The binder covers a mixed surface on its target, a protein adenylyltransferase: aromatic and aliphatic side chains from helices, strands and loops, with acidic residues alongside. The binder is a 76-residue minibinder that meets this surface with its first two helices.

Target sequence: MKTLHEILKILEIHKQELKERFGVLKIGVFGSIARGEETGKSDIDIYVEIDLEKMSFSKYLELIDYLENLLGRKVDLLTRDSVETIRIPYIKEEIKGSIVYV

Starting binder: DKEFEKIQKDLLLLYTSVLIEIHVIAADLGIPLSAKRKAYSKVIAIFVSASEKRIGVNENILNKVRAVIKELKAAQ

In silico complex, binder last:
Amino acid sequence: MKTLHEILKILEIHKQELKERFGVLKIGVFGSIARGEETGKSDIDIYVEIDLEKMSFSKYLELIDYLENLLGRKVDLLTRDSVETIRIPYIKEEIKGSIVYV
Amino acid sequence: DKEFEKIQKDLLLLYTSVLIEIHVIAADLGIPLSAKRKAYSKVIAIFVSASEKRIGVNENILNKVRAVIKELKAAQ
């Protein structure tokens, strides 16, 4: 089981590839792992800001697969644009307030 | 291939909006992780099929997505 610090280190090591291959501009962890409430059964909640000109549906699936292979766990991947569409304020603010950036 | 690129972008935008909707519903209603994962798996299958067949966003895709969302809400 990987801790928050281990996840952040792995993402930092691969940050240049994330940027160059997938257009990832910012990446962070949120949710239970970021709050220290992780039980080992949860998916890893990942937040990304992406250059949409470099992204496609097929490439987005490749990004999820890439992250899951790096981290050895299922990933719940949310984009900045999608988070901004959330209509329930306490959920949006909980996500945004819990992000630990790499 | 401009037409394929447009299909990919439209699928991406709808896909990410559906993923955020599933995330929010699961958080708001306390949906079990297994039901959330099942919904993700069904949605990804819909969109992969459309992508492979070069089918853009249409009413059939929207209806399938709505059915997944309805099933997810019923799992609370």

All structures and binding outcomes here are computed, not measured. Each round edits the incumbent, the best binder so far, and edits carry forward only when a variant outranks it.

## Round 1: Gln8→Leu and Asp28→Leu

Binder Gln8 hydrogen-bonds to target Ser58 and the Phe57 backbone, while binder Asp28 touches target Ile88 and Ile91 and hydrogen-bonds to Tyr90. True or false: two leucines here change binding very little.

Prediction: False; binding deteriorates sharply. No reliable pose emerges. Leucine's side chain cannot make those hydrogen bonds, though either edit could be responsible.

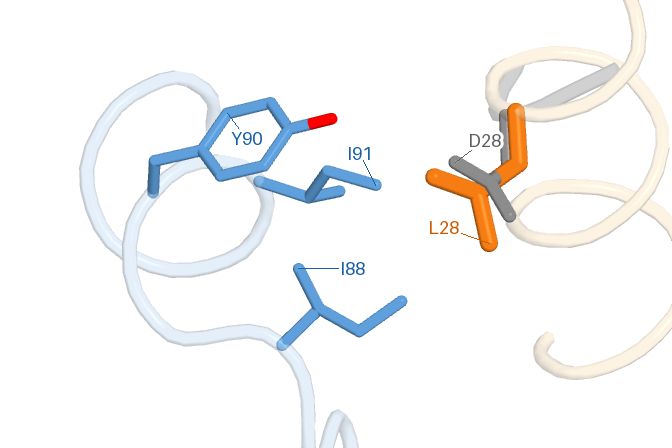
Asp28→Leu beside target Ile88, Tyr90 and Ile91, with the old side chain gray, the new one orange and target residues blue. Here and below, any dashes link polar atoms that lie close in one sampled model; the discussion ignores those that don't recur across predictions.

## Round 2: Gln8→Trp and Leu11→Tyr

Besides its hydrogen bonds, binder Gln8 touches target Ser56, and binder Leu11 rests on target Phe57. If both become aromatic, does binding drop?

Prediction: Yes, steeply. The binder finds no clear placement, perhaps because one or both rings crowd this patch.

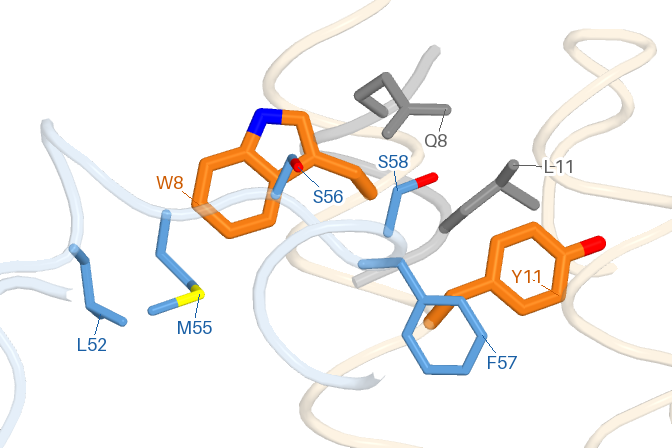
Gln8→Trp and Leu11→Tyr near target Ser56, Phe57 and Ser58.

## Round 3: Tyr15→Asn and Arg37→Glu

Binder Tyr15 lies against target Phe57, Tyr60 and Leu61, and binder Arg37 forms a salt bridge with target Asp43. Does this variant bind more tightly or more loosely?

Prediction: Far more loosely, with no dependable pose. Lost aromatic packing and repulsion between acids are both plausible causes.

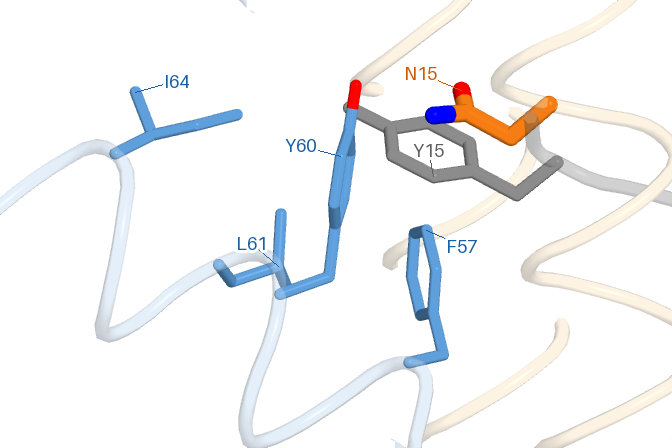
Tyr15→Asn beside target Phe57, Tyr60, Leu61 and Ile64.

## Round 4: Leu12→Ser

Leu12, on the binder's first helix, nestles among target Met55, Ser56, Phe57 and Tyr60. How is binding affected by serine?

Prediction: Very negatively. No convincing complex forms, probably because small, polar serine leaves a hydrophobic pocket unfilled.

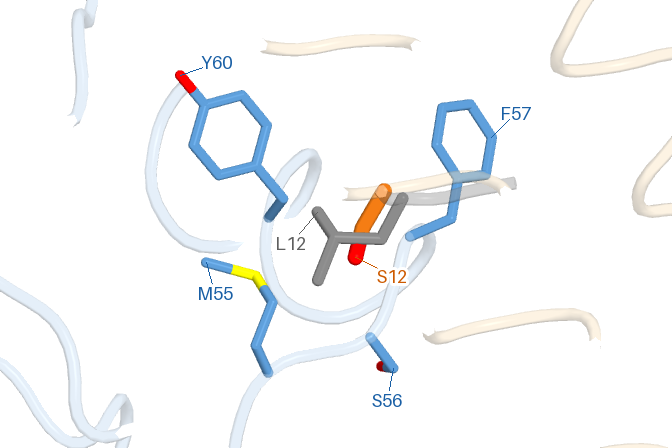
Leu12→Ser among target Met55, Ser56, Phe57 and Tyr60.

## Round 5: Leu12→Gln

Binder Leu12 fills that pocket with a branched hydrocarbon. What does the longer, amide-tipped glutamine do to binding?

Prediction: It weakens binding greatly. The pose is again unresolved, suggesting that the pocket needs nonpolar character as well as bulk.

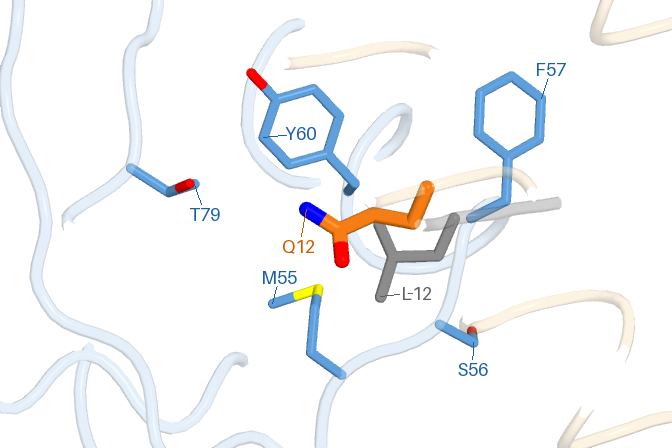
Leu12→Gln near target Met55, Phe57, Tyr60 and Thr79.

## Round 6: Asp28→Ala

Asp28, late in the binder's first helix, contacts target Ile88, Tyr90 and Ile91. Would an alanine variant beat the incumbent?

Prediction: Most likely, yes, and it becomes the new incumbent. Alanine only grazes those residues, so added contact does not explain the gain. It may favor the helix, or spare the cost of holding a charge against isoleucines.

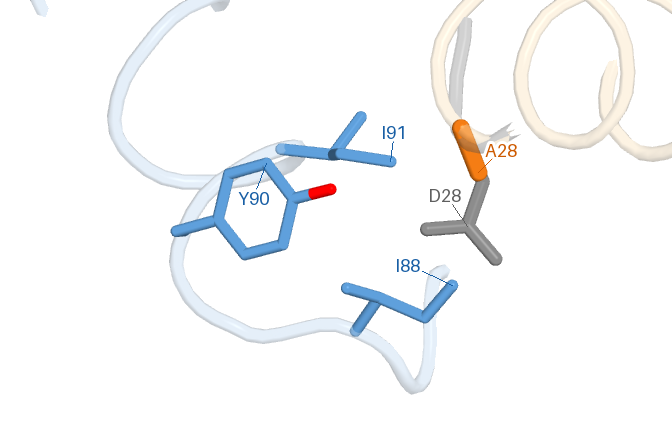
Asp28→Ala beside target Ile88, Tyr90 and Ile91.

## Round 7: Leu33→Trp and Lys36→His

On the binder's second helix, Leu33 brushes the target loop from Lys41 to Asp43, and Lys36 pairs with target Asp76. True or false: these edits hardly alter binding.

Prediction: False; binding deteriorates badly. Tryptophan settles on target Ser42, but histidine scarcely reaches Asp76, and binder Tyr15 loses target Leu61. The missing salt bridge is a likely contributor, though neither edit is isolated.

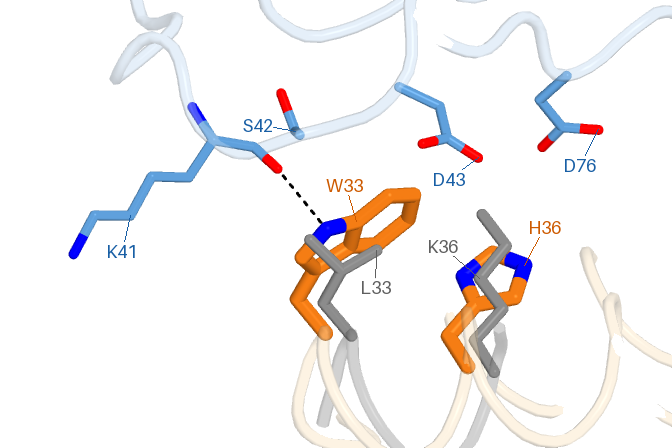
Leu33→Trp and Lys36→His near target Lys41, Ser42, Asp43 and Asp76.

## Round 8: Leu11→Ile and Val24→Asn

Binder Leu11 touches target Phe57, and binder Val24 sits against target Ile86 and Ile91. With both replaced, does binding drop?

Prediction: Yes, by a lot, leaving no trustworthy pose. An amide probably suits the isoleucines poorly, but altered branching at position 11 could also matter.

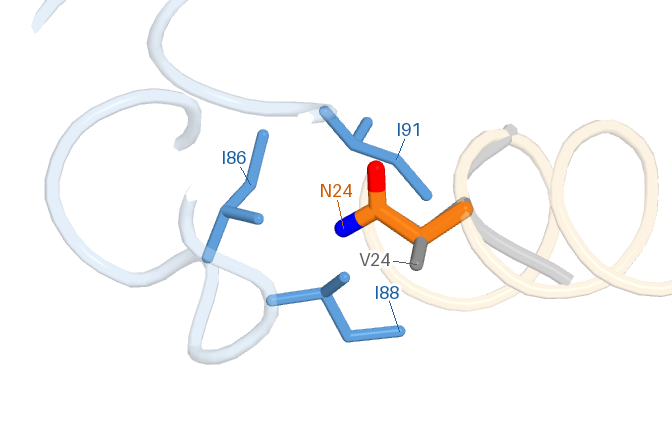
Val24→Asn, laid onto the earlier design's pose, near target Ile86, Ile88 and Ile91.

## Round 9: Tyr40→Met and Ala45→Glu

Binder Tyr40 leans on target Asp76 and hydrogen-bonds to it, while binder Ala45 has no consistent target contact. Is the variant's grip tighter or looser?

Prediction: Looser. Methionine only skims Asp76, and glutamate finds no lasting partner. The lost hydrogen bond may be the cause, although an indirect effect of glutamate remains possible.

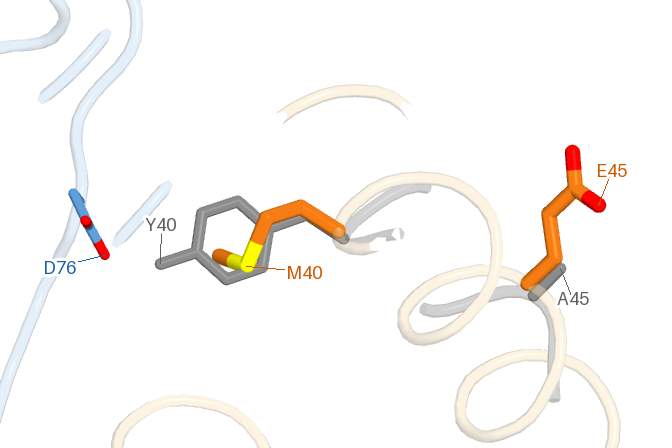
Tyr40→Met and Ala45→Glu with target Asp76.

## Round 10: Ile20→Asn

Ile20, on the binder's first helix, contacts target Leu78, Ser82, Val83 and Ile86. How is binding affected by asparagine?

Prediction: It isn't, really, so the incumbent stays. Asparagine keeps Ser82 and Ile86 and hydrogen-bonds to the Ser82 backbone, while binder Thr16 gains target Thr79. These additions may offset the lost packing.

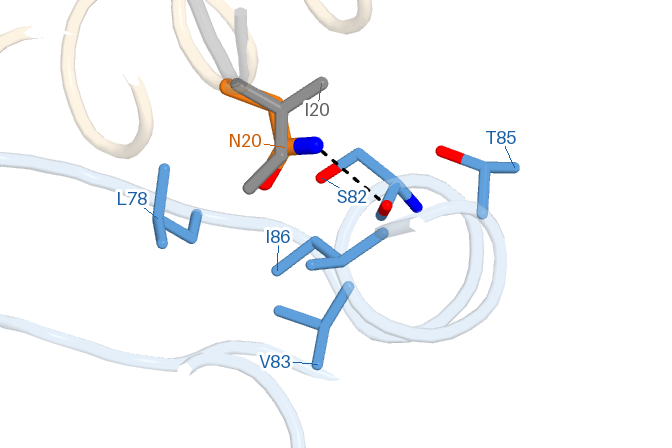
Ile20→Asn among target Leu78, Ser82, Val83 and Ile86.

## Round 11: Tyr15→Lys and Ile20→Tyr

Binder Tyr15 covers target Phe57, Tyr60 and Leu61, and binder Ile20 reaches target Leu78 and its neighbors. What does this pair of edits do to binding?

Prediction: It weakens binding severely, and no settled pose appears. A charge on the aromatic patch or a bulky ring at position 20 could each be to blame.

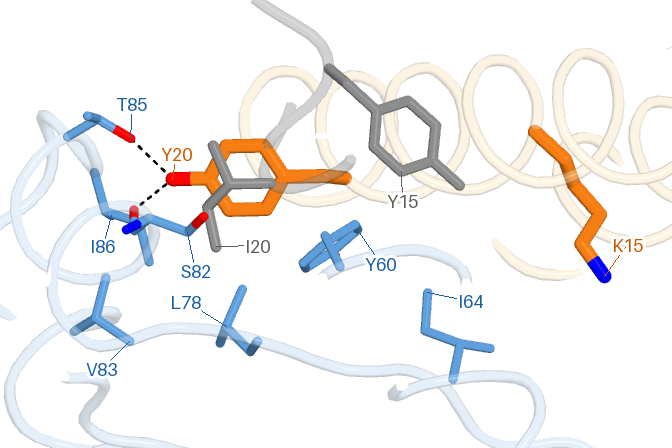
Tyr15→Lys and Ile20→Tyr near target Tyr60, Ile64, Leu78, Ser82 and Ile86.

## Round 12: Leu12→Asp

Binder Leu12 still lies among target Met55, Ser56, Phe57 and Tyr60. Would aspartate, similarly branched but charged, beat the incumbent?

Prediction: Probably not; it falls far short. The binder cannot be placed reliably, consistent with the high cost of burying a charge.

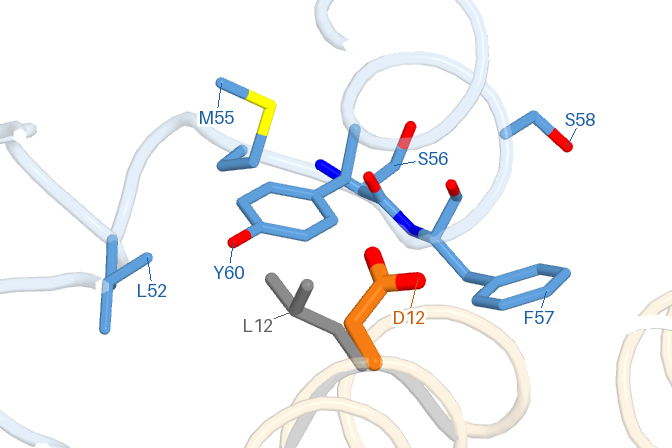
Leu12→Asp, laid onto the earlier design's pose, near target Met55, Ser56, Phe57 and Tyr60.

## Round 13: Phe47→Trp

Phe47, on the binder's second helix, meets target Phe57. True or false: a larger ring changes binding very little.

Prediction: False; binding deteriorates markedly. Tryptophan still touches Phe57, but binder Gln8 loses its contact with target Ser56. The extra bulk may disturb the neighboring fit.

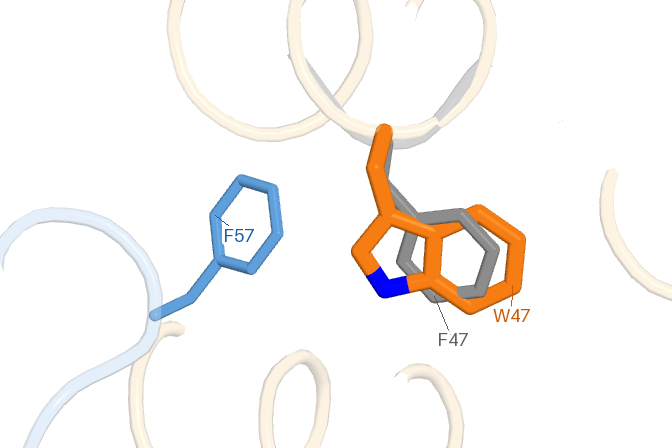
Phe47→Trp beside target Phe57.

## Round 14: Ala28→Gly

Binder Ala28 lightly touches target Ile88, Tyr90 and Ile91. Without its methyl group, does binding drop?

Prediction: Yes, it drops. Glycine holds no persistent contact, and its flexibility may loosen the helix.

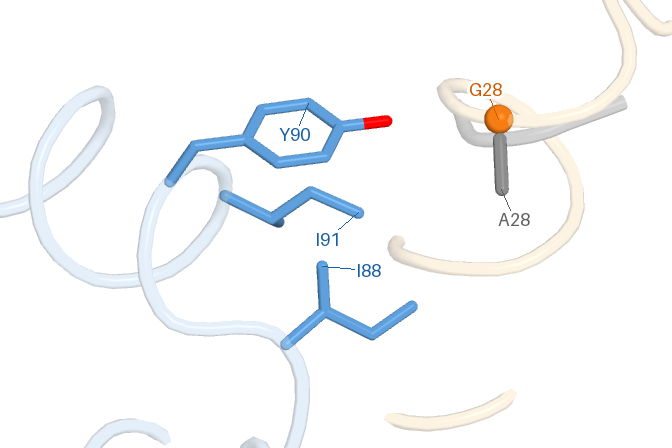
Ala28→Gly near target Ile88, Tyr90 and Ile91.

## Round 15: Leu12→Val and Ala28→Gln

Binder Leu12 spans its pocket from target Met55 to Tyr60, while binder Ala28 just reaches the patch around target Ile91. Does this variant bind more tightly or more loosely?

Prediction: Much more loosely. Glutamine rests on Ile91, but valine misses Tyr60. Binder Gln8 also loses its hydrogen bonds to target Ser58, and binder Leu11 loses target Phe57. Valine may be too short, though glutamine's share is unknown.

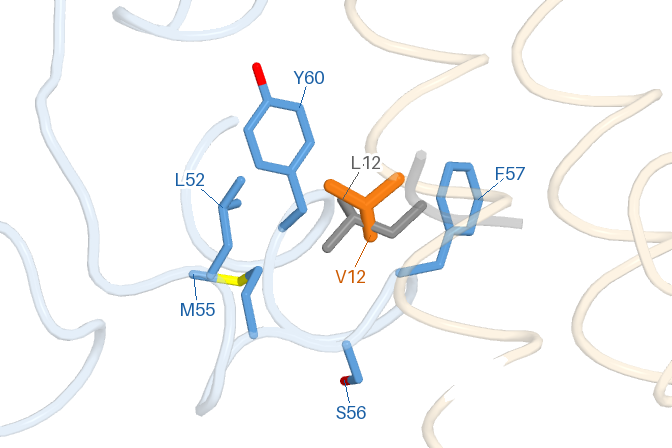
Leu12→Val among target Leu52, Met55, Ser56, Phe57 and Tyr60.

## Round 16: Ile20→Thr and Tyr40→Arg

Binder Ile20 lies against target Leu78, Ser82, Val83 and Ile86, and binder Tyr40 hydrogen-bonds to target Asp76. How do these edits affect binding?

Prediction: Positively, and both carry forward in a new incumbent. Threonine keeps all but Val83 and hydrogen-bonds to Ser82, while arginine forms salt bridges with target Asp43 and Asp76. Binder Thr16 also gains target Thr79. Better polar pairing probably helps, but neither edit can take sole credit.

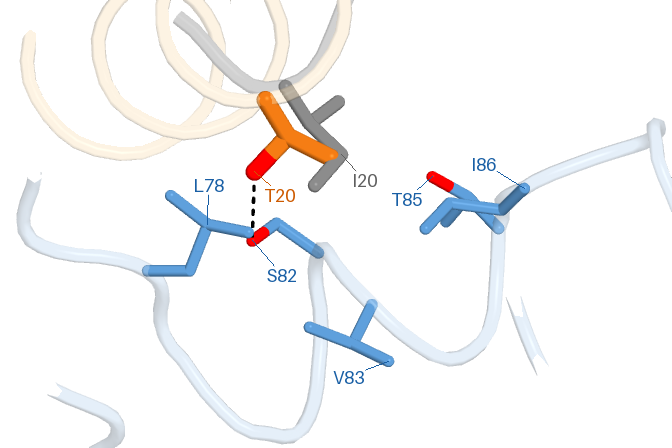
Ile20→Thr among target Leu78, Ser82, Val83 and Ile86.

## Round 17: Ala28→Asp and Phe47→Leu

Binder Ala28 grazes target Ile88, Tyr90 and Ile91, and binder Phe47 rests on target Phe57. What do these edits do to binding?

Prediction: Nothing notable; the incumbent stays. Aspartate regains its starting contacts, leucine keeps Phe57, and binder Tyr15 adds target Ile64. Since alanine outranks aspartate in round 6, leucine or the changed background may be compensating.

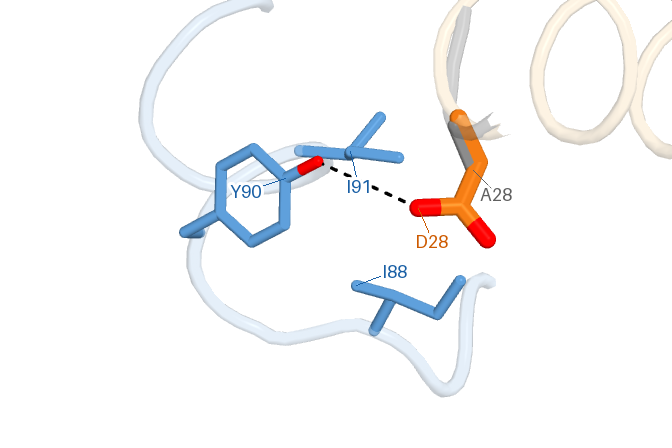
Ala28→Asp beside target Ile88, Tyr90 and Ile91.

## Round 18: Gln8→His and Thr16→Ser

Binder Gln8 engages target Ser56, Phe57 and Ser58, and binder Thr16 touches target Tyr60 and Thr79. Would this variant beat the incumbent?

Prediction: Probably not; it falls short. Histidine merely brushes Phe57, serine keeps only Tyr60, and binder Leu11 loses target Phe57. Lost hydrogen bonds and thinner packing may both contribute.

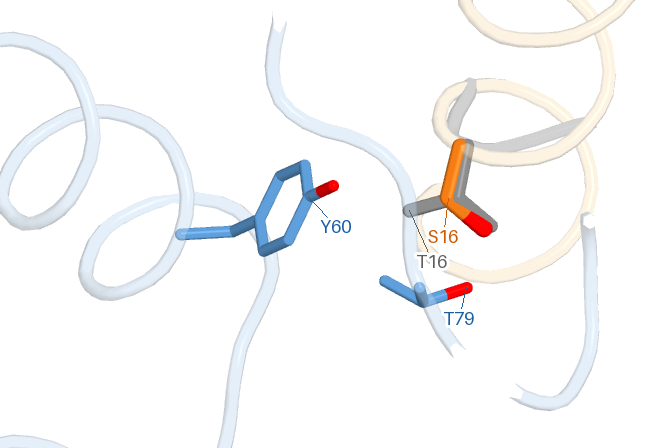
Thr16→Ser beside target Tyr60 and Thr79.

## What this target wants

The best design comes from round 16. It carries Asp28→Ala, Ile20→Thr and Tyr40→Arg, and its predicted binding ranks far above the start.

Final binder: DKEFEKIQKDLLLLYTSVLTEIHVIAAALGIPLSAKRKARSKVIAIFVSASEKRIGVNENILNKVRAVIKELKAAQ

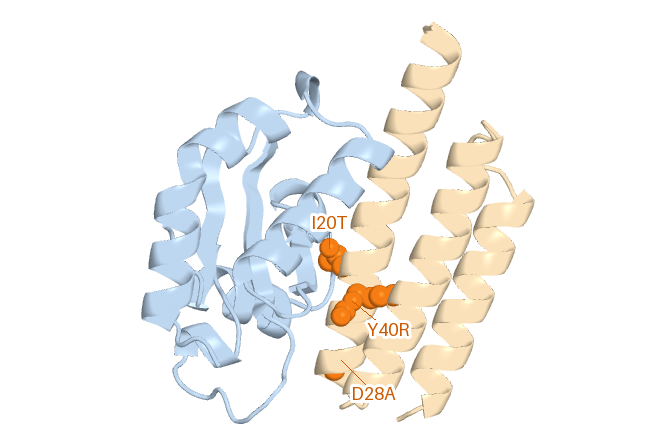
The final complex, with the target pale blue, the binder pale orange and side chains that differ from the start as orange spheres.

The predictions favor close hydrophobic packing around target Phe57 and Tyr60. Binder Leu12 is the clearest requirement, supported by Leu11, Tyr15, Thr16, Phe47 and Val48, with Gln8 adding hydrogen bonds to the target backbone. They disfavor polar or charged residues at position 12 and tryptophan at 47.

Farther along the binder's first helix, position 20 accepts a modest polar side chain that hydrogen-bonds to target Ser82, while binder Val24 offers nonpolar cover for target Ile86 and Ile91. At position 28, single edits favor alanine over aspartate or glycine.

Opposite target Asp43 and Asp76, the predictions favor positive charges and hydrogen-bond donors, supplied by binder His23, Lys36, Arg37 and Arg40. That evidence comes from paired edits, so it supports keeping the network intact more firmly than it supports any one residue.